# Side-chain swaps in an antibody Fv against a Rhizobium BON domain-containing protein

The target is a BON domain-containing protein from Rhizobium: MSFEPESLSYDQLASVQAAVSAEPDLESSSISVSMIGRSLLLEGYVAGYGDREKATAIAALIAGPENVHDRMQDREEING

The starting Fv, numbered sequentially along each chain: VH: QVQLQESGPGLVKPSETLSLTCAVSGHSIGGGYLWGWIRQPPGRGLEWIGSIFNSRVTRTNPSLKSRATISVDTSKNQFSLKLNSVTAADTAVYYCARTEIFHRSIDYWGQGTLVTVSS VL: DIQLTQSPSFLSASVGDRVTIICRASQGISNYLAWYQQKPGKAPKLLIYAVSKLQSGVPSRFSGSGSGTEFTLTISSLQPEDFATYYCQQAYSAPGTFGQGTKVEIK

This is the structural model for those sequences.
Amino acid sequence: MSFEPESLSYDQLASVQAAVSAEPDLESSSISVSMIGRSLLLEGYVAGYGDREKATAIAALIAGPENVHDRMQDREEING
Amino acid sequence: QVQLQESGPGLVKPSETLSLTCAVSGHSIGGGYLWGWIRQPPGRGLEWIGSIFNSRVTRTNPSLKSRATISVDTSKNQFSLKLNSVTAADTAVYYCARTEIFHRSIDYWGQGTLVTVSS
Amino acid sequence: DIQLTQSPSFLSASVGDRVTIICRASQGISNYLAWYQQKPGKAPKLLIYAVSKLQSGVPSRFSGSGSGTEFTLTISSLQPEDFATYYCQQAYSAPGTFGQGTKVEIK
């Protein structure tokens, strides 16, 4: 009862961050996951082919596709 | 080639726990996929039991009322199903399965194992 | 839960016929719709994913279409090896659910 709404949202965020960090062949050190209301926000940089799609698929798997907002930038667009 | 193979007792008594293991070859169970269980009562349709992602995020069908537990043994490259308090209604062919995350389709199935619940 | 209803439940057709199977969802499922073929005594096999994408190794006579709540599997020219039961599945939200199946019999 009292632990469900808040702990579910927090557990989802932690689960998405853990899953993104654990995914093979995904450079996740430049990707951050945060919450805006009941939605997840992905920010930061993606470099590898397919990394944006993989990160968003993981987030959508856990939080639902309608609850994921992608604001990641391509690393090649940012002089690094 | 990815292959999935179910193993476990084919006969289980009512009220006991159904326990199955899926051995995975040709692919590591690690990240990237959901590993799950589907069942099919004889002559009937398919029912999703549940899946696990990254050895951590588990979802199970609410119709099973928390009787189902899915776990992973990464050192053996296996995952398992336990279904508590079985009845005759749990008699089915049980399939283990791999689901890819992009379109959430089941791209590999085990061959299936019949589990009969009978006294 | 999202219900999937297939029509028809049974279908009898001749080799060479065009076969159409419909799957209707009780709510929108985006493109999280797949089709499976199951032959007697065998596990299901993925045919179509993401509504219309053909799985590797599946003959091109199989195709999928649809959007929203109505989806179609088409076999353009039925072959003897296509005798099977076909299932649609949604994976938009848990629990993932299957249609009740369509058994295709060859005359």

All structures and binding effects here come from computation rather than measurement.

1. The first candidate pairs heavy-chain Leu34→Phe in CDR-H1 with Arg56→Val in CDR-H2. Leu34 rests against target Leu61, while Arg56 only grazes target Ala18. The pair is predicted to impair binding. No reliable pose emerges; the ring may crowd Leu61, but either swap could be responsible.

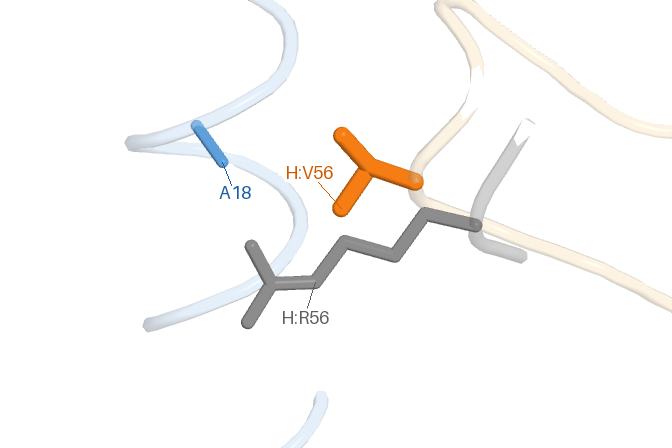
Heavy-chain Arg56→Val near target Ala18, with the old side chain gray, the new one orange and target residues blue. Throughout, dashed lines are the polar contacts of just the one model drawn; a bond that most other predictions lack is treated as absent in the text.

2. Light-chain Tyr92→Glu replaces a CDR-L3 ring that lies against target Pro65 and hydrogen-bonds to Glu66. This candidate is expected to be a weaker binder. Its placement is uncertain, but glutamate would plausibly lose the proline packing and repel Glu66.

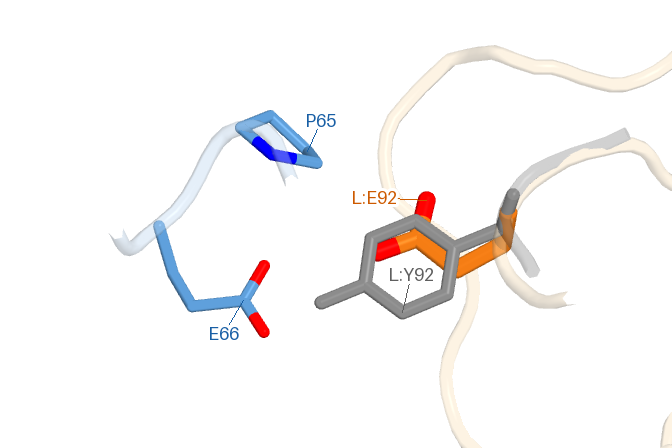
Light-chain Tyr92→Glu, overlaid on the earlier pose, with target Pro65 and Glu66.

3. Heavy-chain Leu34→Ala shortens the side chain touching target Leu61, while Ile106→Phe alters a CDR-H3 residue with no consistent target contact. Together they are expected to reduce affinity. The pose is unresolved. Leucine may fit position 34 better than larger or smaller residues, though neither test isolates it.

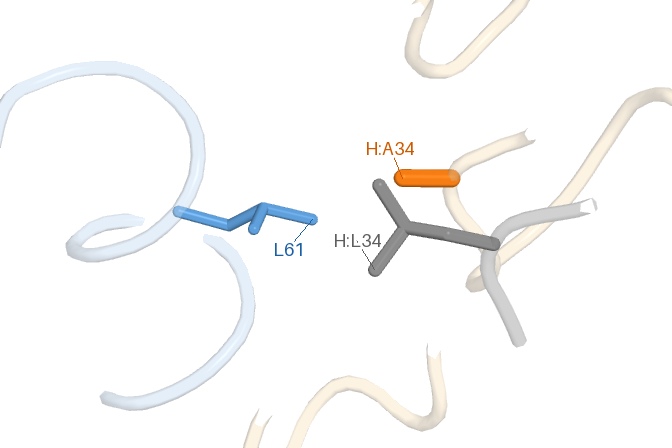
Heavy-chain Leu34→Ala beside target Leu61.

4. Heavy-chain Arg59→Val and Arg104→Trp remove two arginines that hydrogen-bond to the target backbone, Arg59 (CDR-H2) at Leu61 and Ile62, and Arg104 (CDR-H3) at Ala60. The prediction is for impaired binding. Without a dependable pose, the loss of these polar anchors is only a possible explanation.

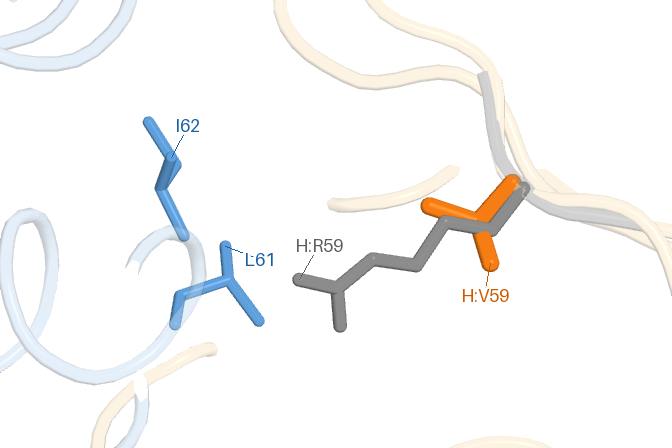
Heavy-chain Arg59→Val, overlaid on the earlier pose, with target Leu61 and Ile62.

5. Next come heavy-chain Gly32→His and Arg59→Asp. Gly32, in CDR-H1, bonds through its backbone to target Glu23, and Arg59 to the backbone of target Leu61 and Ile62. A weaker binder is expected, and the model settles on no clear arrangement. Aspartate cannot donate arginine's hydrogen bonds, and histidine may be too bulky.

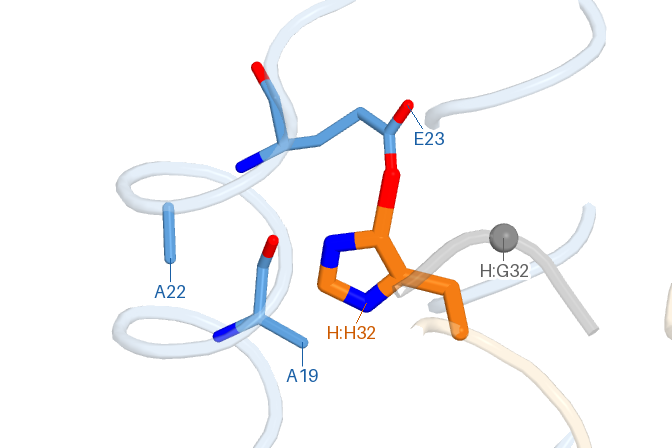
Heavy-chain Gly32→His with target Ala19, Ala22 and Glu23.

6. Heavy-chain Gly32→Ser, on its own, adds a small side chain where the backbone meets target Glu23. Predicted binding is essentially unchanged, so the incumbent stays. Ser32 also hydrogen-bonds to Glu23, and heavy-chain Phe53 picks up target Ile62. Serine seems to fit without offering an advantage.

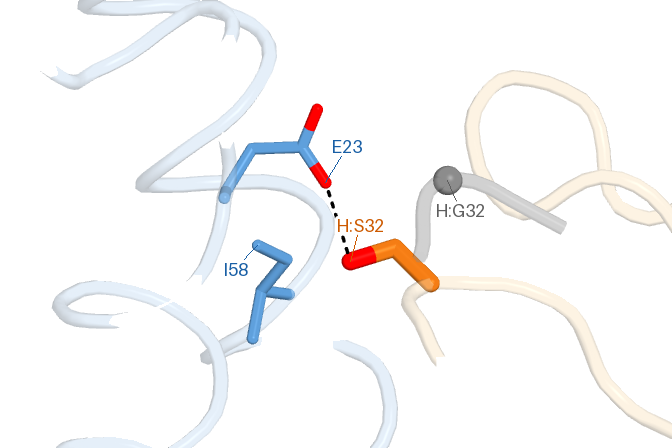
Heavy-chain Gly32→Ser with target Glu23 and Ile58.

7. Heavy-chain Phe53→Tyr adds a hydroxyl to the CDR-H2 ring that sits against target Ala19, Ile58 and Leu61. Affinity is expected to stay about level, and the incumbent remains. The pose is too uncertain to show what the hydroxyl does.

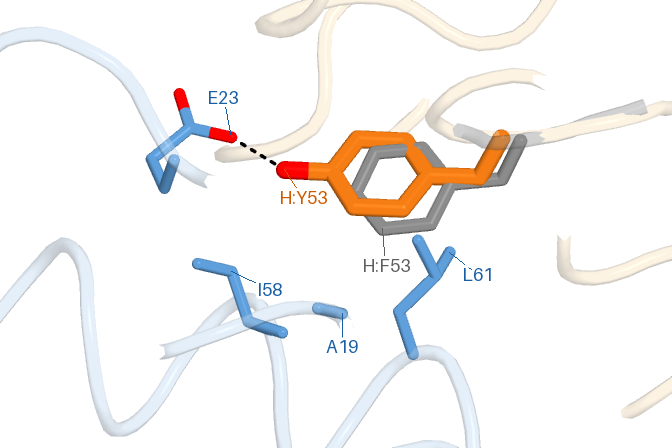
Heavy-chain Phe53→Tyr with target Ala19, Glu23, Ile58 and Leu61.

8. Heavy-chain Arg59→Ile and Arg104→Met put hydrophobic side chains in place of the arginines bonded to the target backbone from Ala60 to Ile62. This is predicted to impair binding. Again there is no trustworthy pose; giving up both anchors at once may be costly.

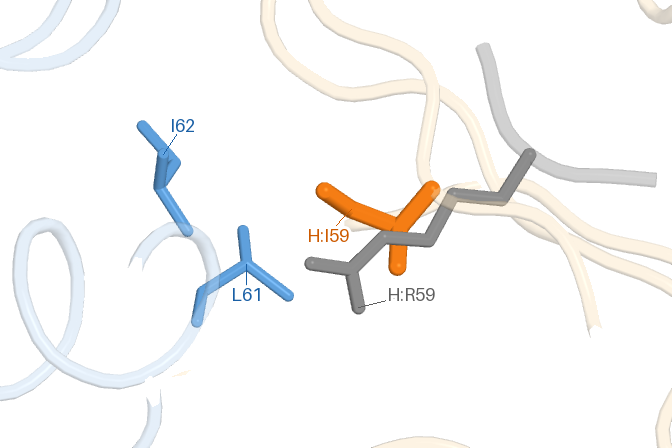
Heavy-chain Arg59→Ile with target Leu61 and Ile62.

9. Heavy-chain Phe53→Tyr returns alongside Val57→Ile, also in CDR-H2. Phe53 contacts target Ala19, Ile58 and Leu61, whereas Val57 just brushes target Ser15. The pair is expected to enhance affinity greatly and becomes the incumbent. Ile57 spans target Ser15, Val16, Ala19, Leu61 and Ile62, bridging two helices. Tyr53 keeps the ring's packing and hydrogen-bonds to target Glu23. Heavy-chain Asn54 also bonds to Glu23 and Arg56 reaches target Ala19, while the Gly32 bond and Arg59's bond to Ile62 disappear. Since tyrosine alone was neutral, the gain probably comes from isoleucine's extra nonpolar reach, alone or together with tyrosine.

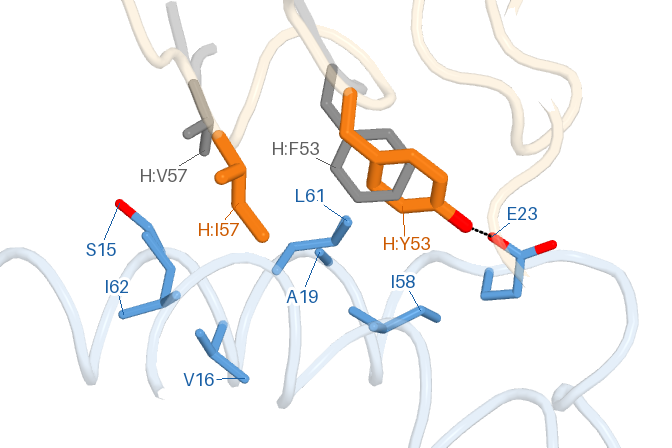
Heavy-chain Phe53→Tyr and Val57→Ile with target Ser15, Val16, Ala19, Glu23, Ile58, Leu61 and Ile62.

10. Heavy-chain Tyr53→Phe removes the hydroxyl bonded to target Glu23, while Phe102→Tyr adds one to the CDR-H3 ring lying on target Glu53, Lys54 and Ala57. The result is expected to be a weaker binder. Both rings keep their packing, but position 53 loses its hydrogen bond. Heavy-chain Gly32 regains Glu23, while Arg56 leaves target Ala18 and Ala19, and Ile57 leaves Val16. The Tyr53 hydroxyl may help seat this version of CDR-H2, though Tyr102 could also be at fault.

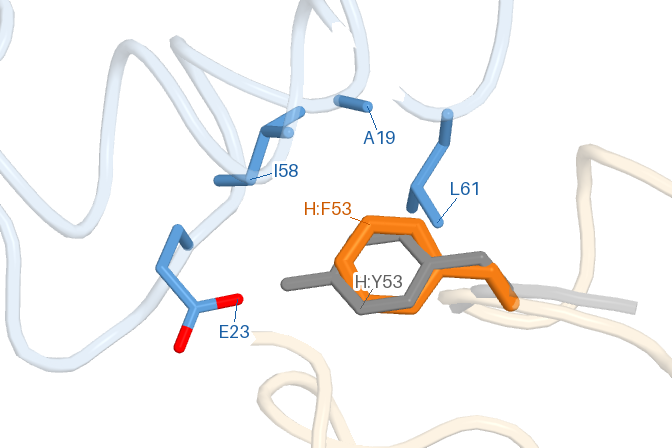
Heavy-chain Tyr53→Phe with target Ala19, Glu23, Ile58 and Leu61.

11. Light-chain Ala91→Gly trims a CDR-L3 residue that makes no persistent contact with the target. The swap is predicted to improve binding and is carried forward. Glycine makes no such contact either, so the contacts do not explain the gain; added loop freedom is one possibility.

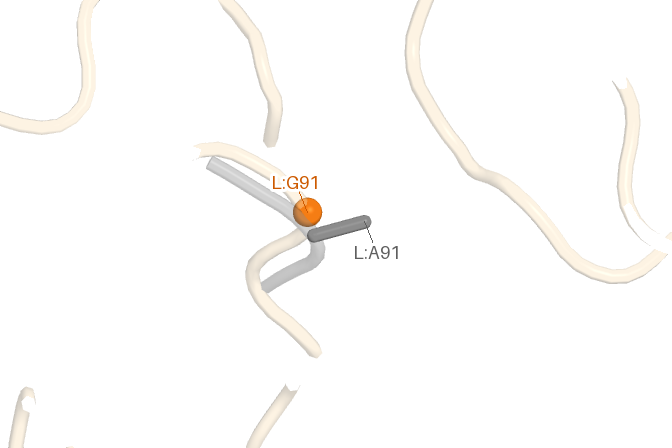
Light-chain Ala91→Gly, with no target residue close enough to draw.

12. Heavy-chain Ile57→Val shrinks the residue bridging the target helices, and Arg104→Glu reverses the charge of one that bonds to the target Ala60 backbone and touches Leu61. Reduced affinity is expected. Val57 retains only target Ser15 and Ile62, and Glu104 scarcely reaches Leu61. Heavy-chain Tyr53, Arg56 and Ile101 also lose packing. This fits a need for isoleucine's bulk, although the new charge may contribute.

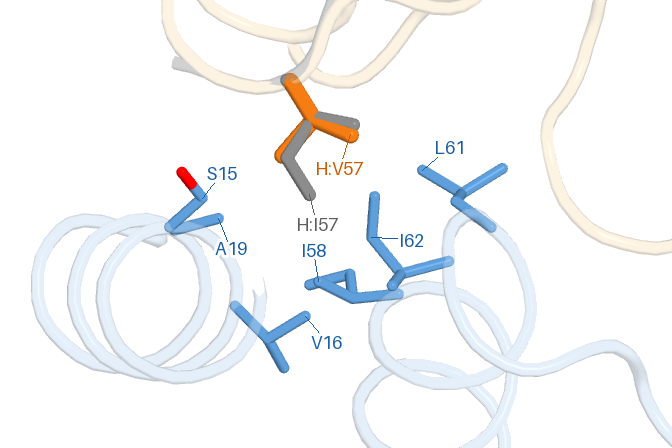
Heavy-chain Ile57→Val with target Ser15, Val16, Ala19, Ile58, Leu61 and Ile62.

13. Heavy-chain Tyr53→Met and Asn54→Arg replace both CDR-H2 residues bonded to target Glu23, including the ring against Ala19, Ile58 and Leu61. The candidate is predicted to impair binding severely. No credible pose remains. Methionine lacks both ring and hydroxyl, and arginine, despite its complementary charge, may be too long.

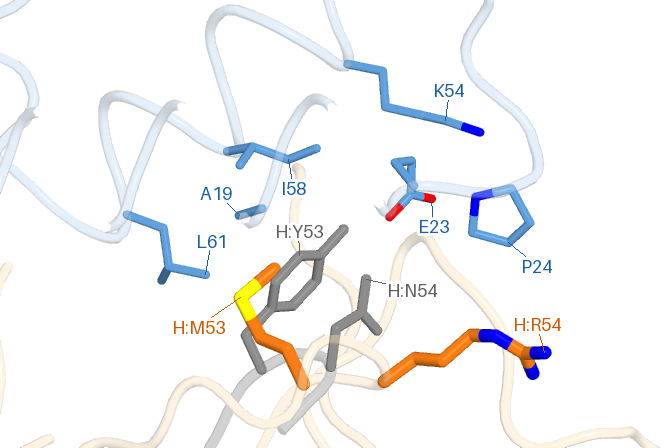
Heavy-chain Tyr53→Met and Asn54→Arg with target Ala19, Glu23, Ile58 and Leu61.

14. Heavy-chain Phe102→Lys replaces the ring on target Glu53, Lys54 and Ala57, and light-chain Tyr32→Phe alters a CDR-L1 residue touching target Pro65. A much weaker binder is expected. Lys102 keeps Glu53 and Lys54 but loses Ala57, and Phe32 has no lasting contact. Heavy-chain Arg56 and Ile57 shed contacts too. Lysine probably covers this helix poorly, but the light-chain swap may share the blame.

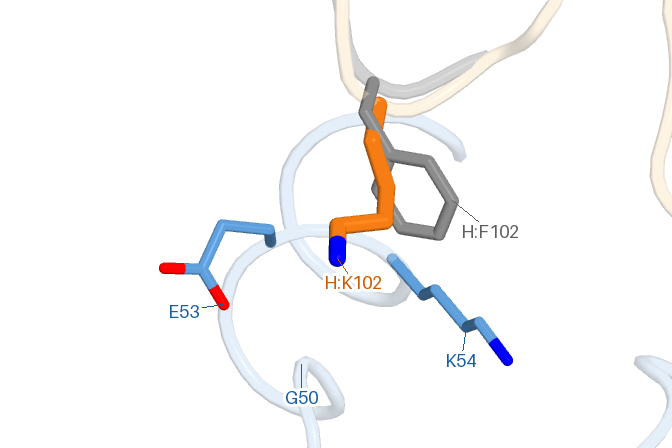
Heavy-chain Phe102→Lys, with the old binder overlaid on the new pose, near target Gly50, Glu53 and Lys54.

15. Heavy-chain Asn54→Gln lengthens the amide bonded to target Glu23, while Arg104→Leu replaces the residue holding the target Ala60 backbone and touching Leu61. These swaps are predicted to improve binding, giving a new incumbent. Gln54 keeps Glu23, packs against target Ala19 and bonds to its backbone; Leu104 only skims Leu61. Heavy-chain Gly32 recovers Glu23, Arg59 trades its Leu61 bond for packing, and Tyr53 and Arg56 lose target Ala19 and Ala22, respectively. Glutamine's reach is a plausible cause, though it is not tested alone. The Arg104 bond appears dispensable here.

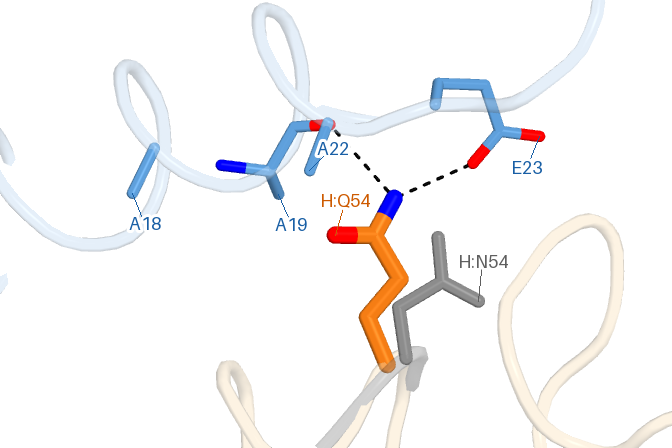
Heavy-chain Asn54→Gln with target Ala18, Ala19, Ala22 and Glu23.

16. Heavy-chain Leu34→Ile and Tyr53→Pro alter two residues touching target Leu61; Tyr53 also contacts target Ile58 and bonds to Glu23. The pair is expected to reduce affinity sharply. No pose is well supported, but proline removes the ring and hydroxyl and could distort CDR-H2. Isoleucine's share is unknown.

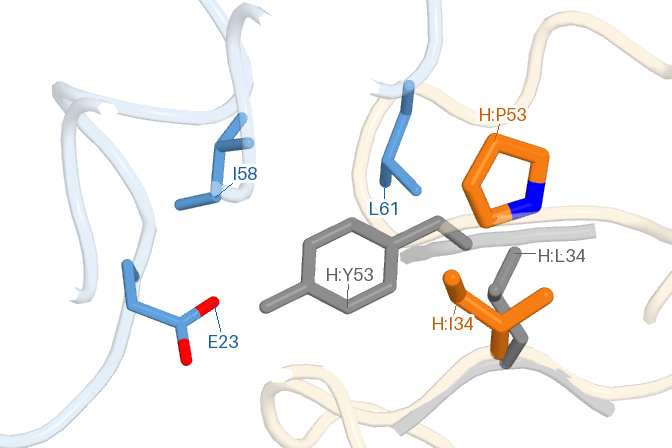
Heavy-chain Tyr53→Pro and Leu34→Ile, overlaid on the earlier pose, with target Glu23, Ile58 and Leu61.

The best design is candidate 15, carrying heavy-chain Phe53→Tyr, Asn54→Gln, Val57→Ile and Arg104→Leu, plus light-chain Ala91→Gly. It is expected to be a much stronger binder than the start, with a moderately confident interface.

Its sequence is: VH: QVQLQESGPGLVKPSETLSLTCAVSGHSIGGGYLWGWIRQPPGRGLEWIGSIYQSRITRTNPSLKSRATISVDTSKNQFSLKLNSVTAADTAVYYCARTEIFHLSIDYWGQGTLVTVSS VL: DIQLTQSPSFLSASVGDRVTIICRASQGISNYLAWYQQKPGKAPKLLIYAVSKLQSGVPSRFSGSGSGTEFTLTISSLQPEDFATYYCQQGYSAPGTFGQGTKVEIK

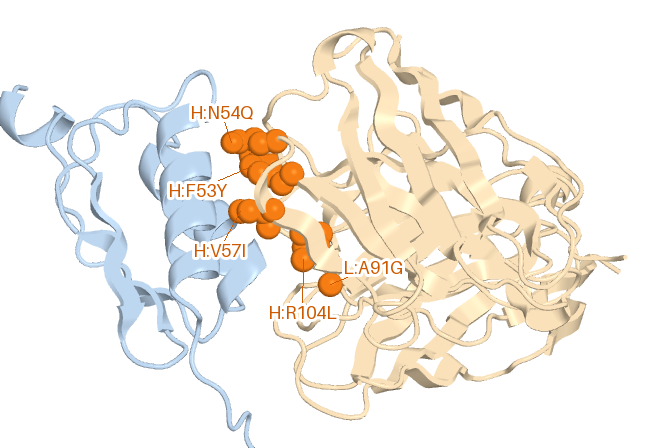
The final complex, with the target pale blue, the binder pale orange and side chains that differ from the start as orange spheres.

The predictions favor a binder that covers the target's helical patch around Ala19, Ile58, Leu61 and Ile62 while offering hydrogen bonds to Glu23 in the adjoining loop. Heavy-chain CDR-H2 does much of this, with Tyr53 supplying a ring and hydroxyl, Gln54 a long neutral amide, and Ile57 nonpolar bulk. Around it, the preferred designs keep heavy-chain Leu34 and Arg59 on target Leu61, Ile101 and Phe102 over target Ala57, and light-chain Tyr32 and Tyr92 on target Pro65. Small residues suit heavy-chain 32 and light-chain 91, and heavy-chain 104 need not be charged.

The clearest thing to avoid is an acid at light-chain 92, facing target Glu66. The predictions also argue against losing the ring at heavy-chain 53 or 102, shortening Ile57, or replacing Leu34 or Arg59, although those lessons come from paired swaps and are less certain.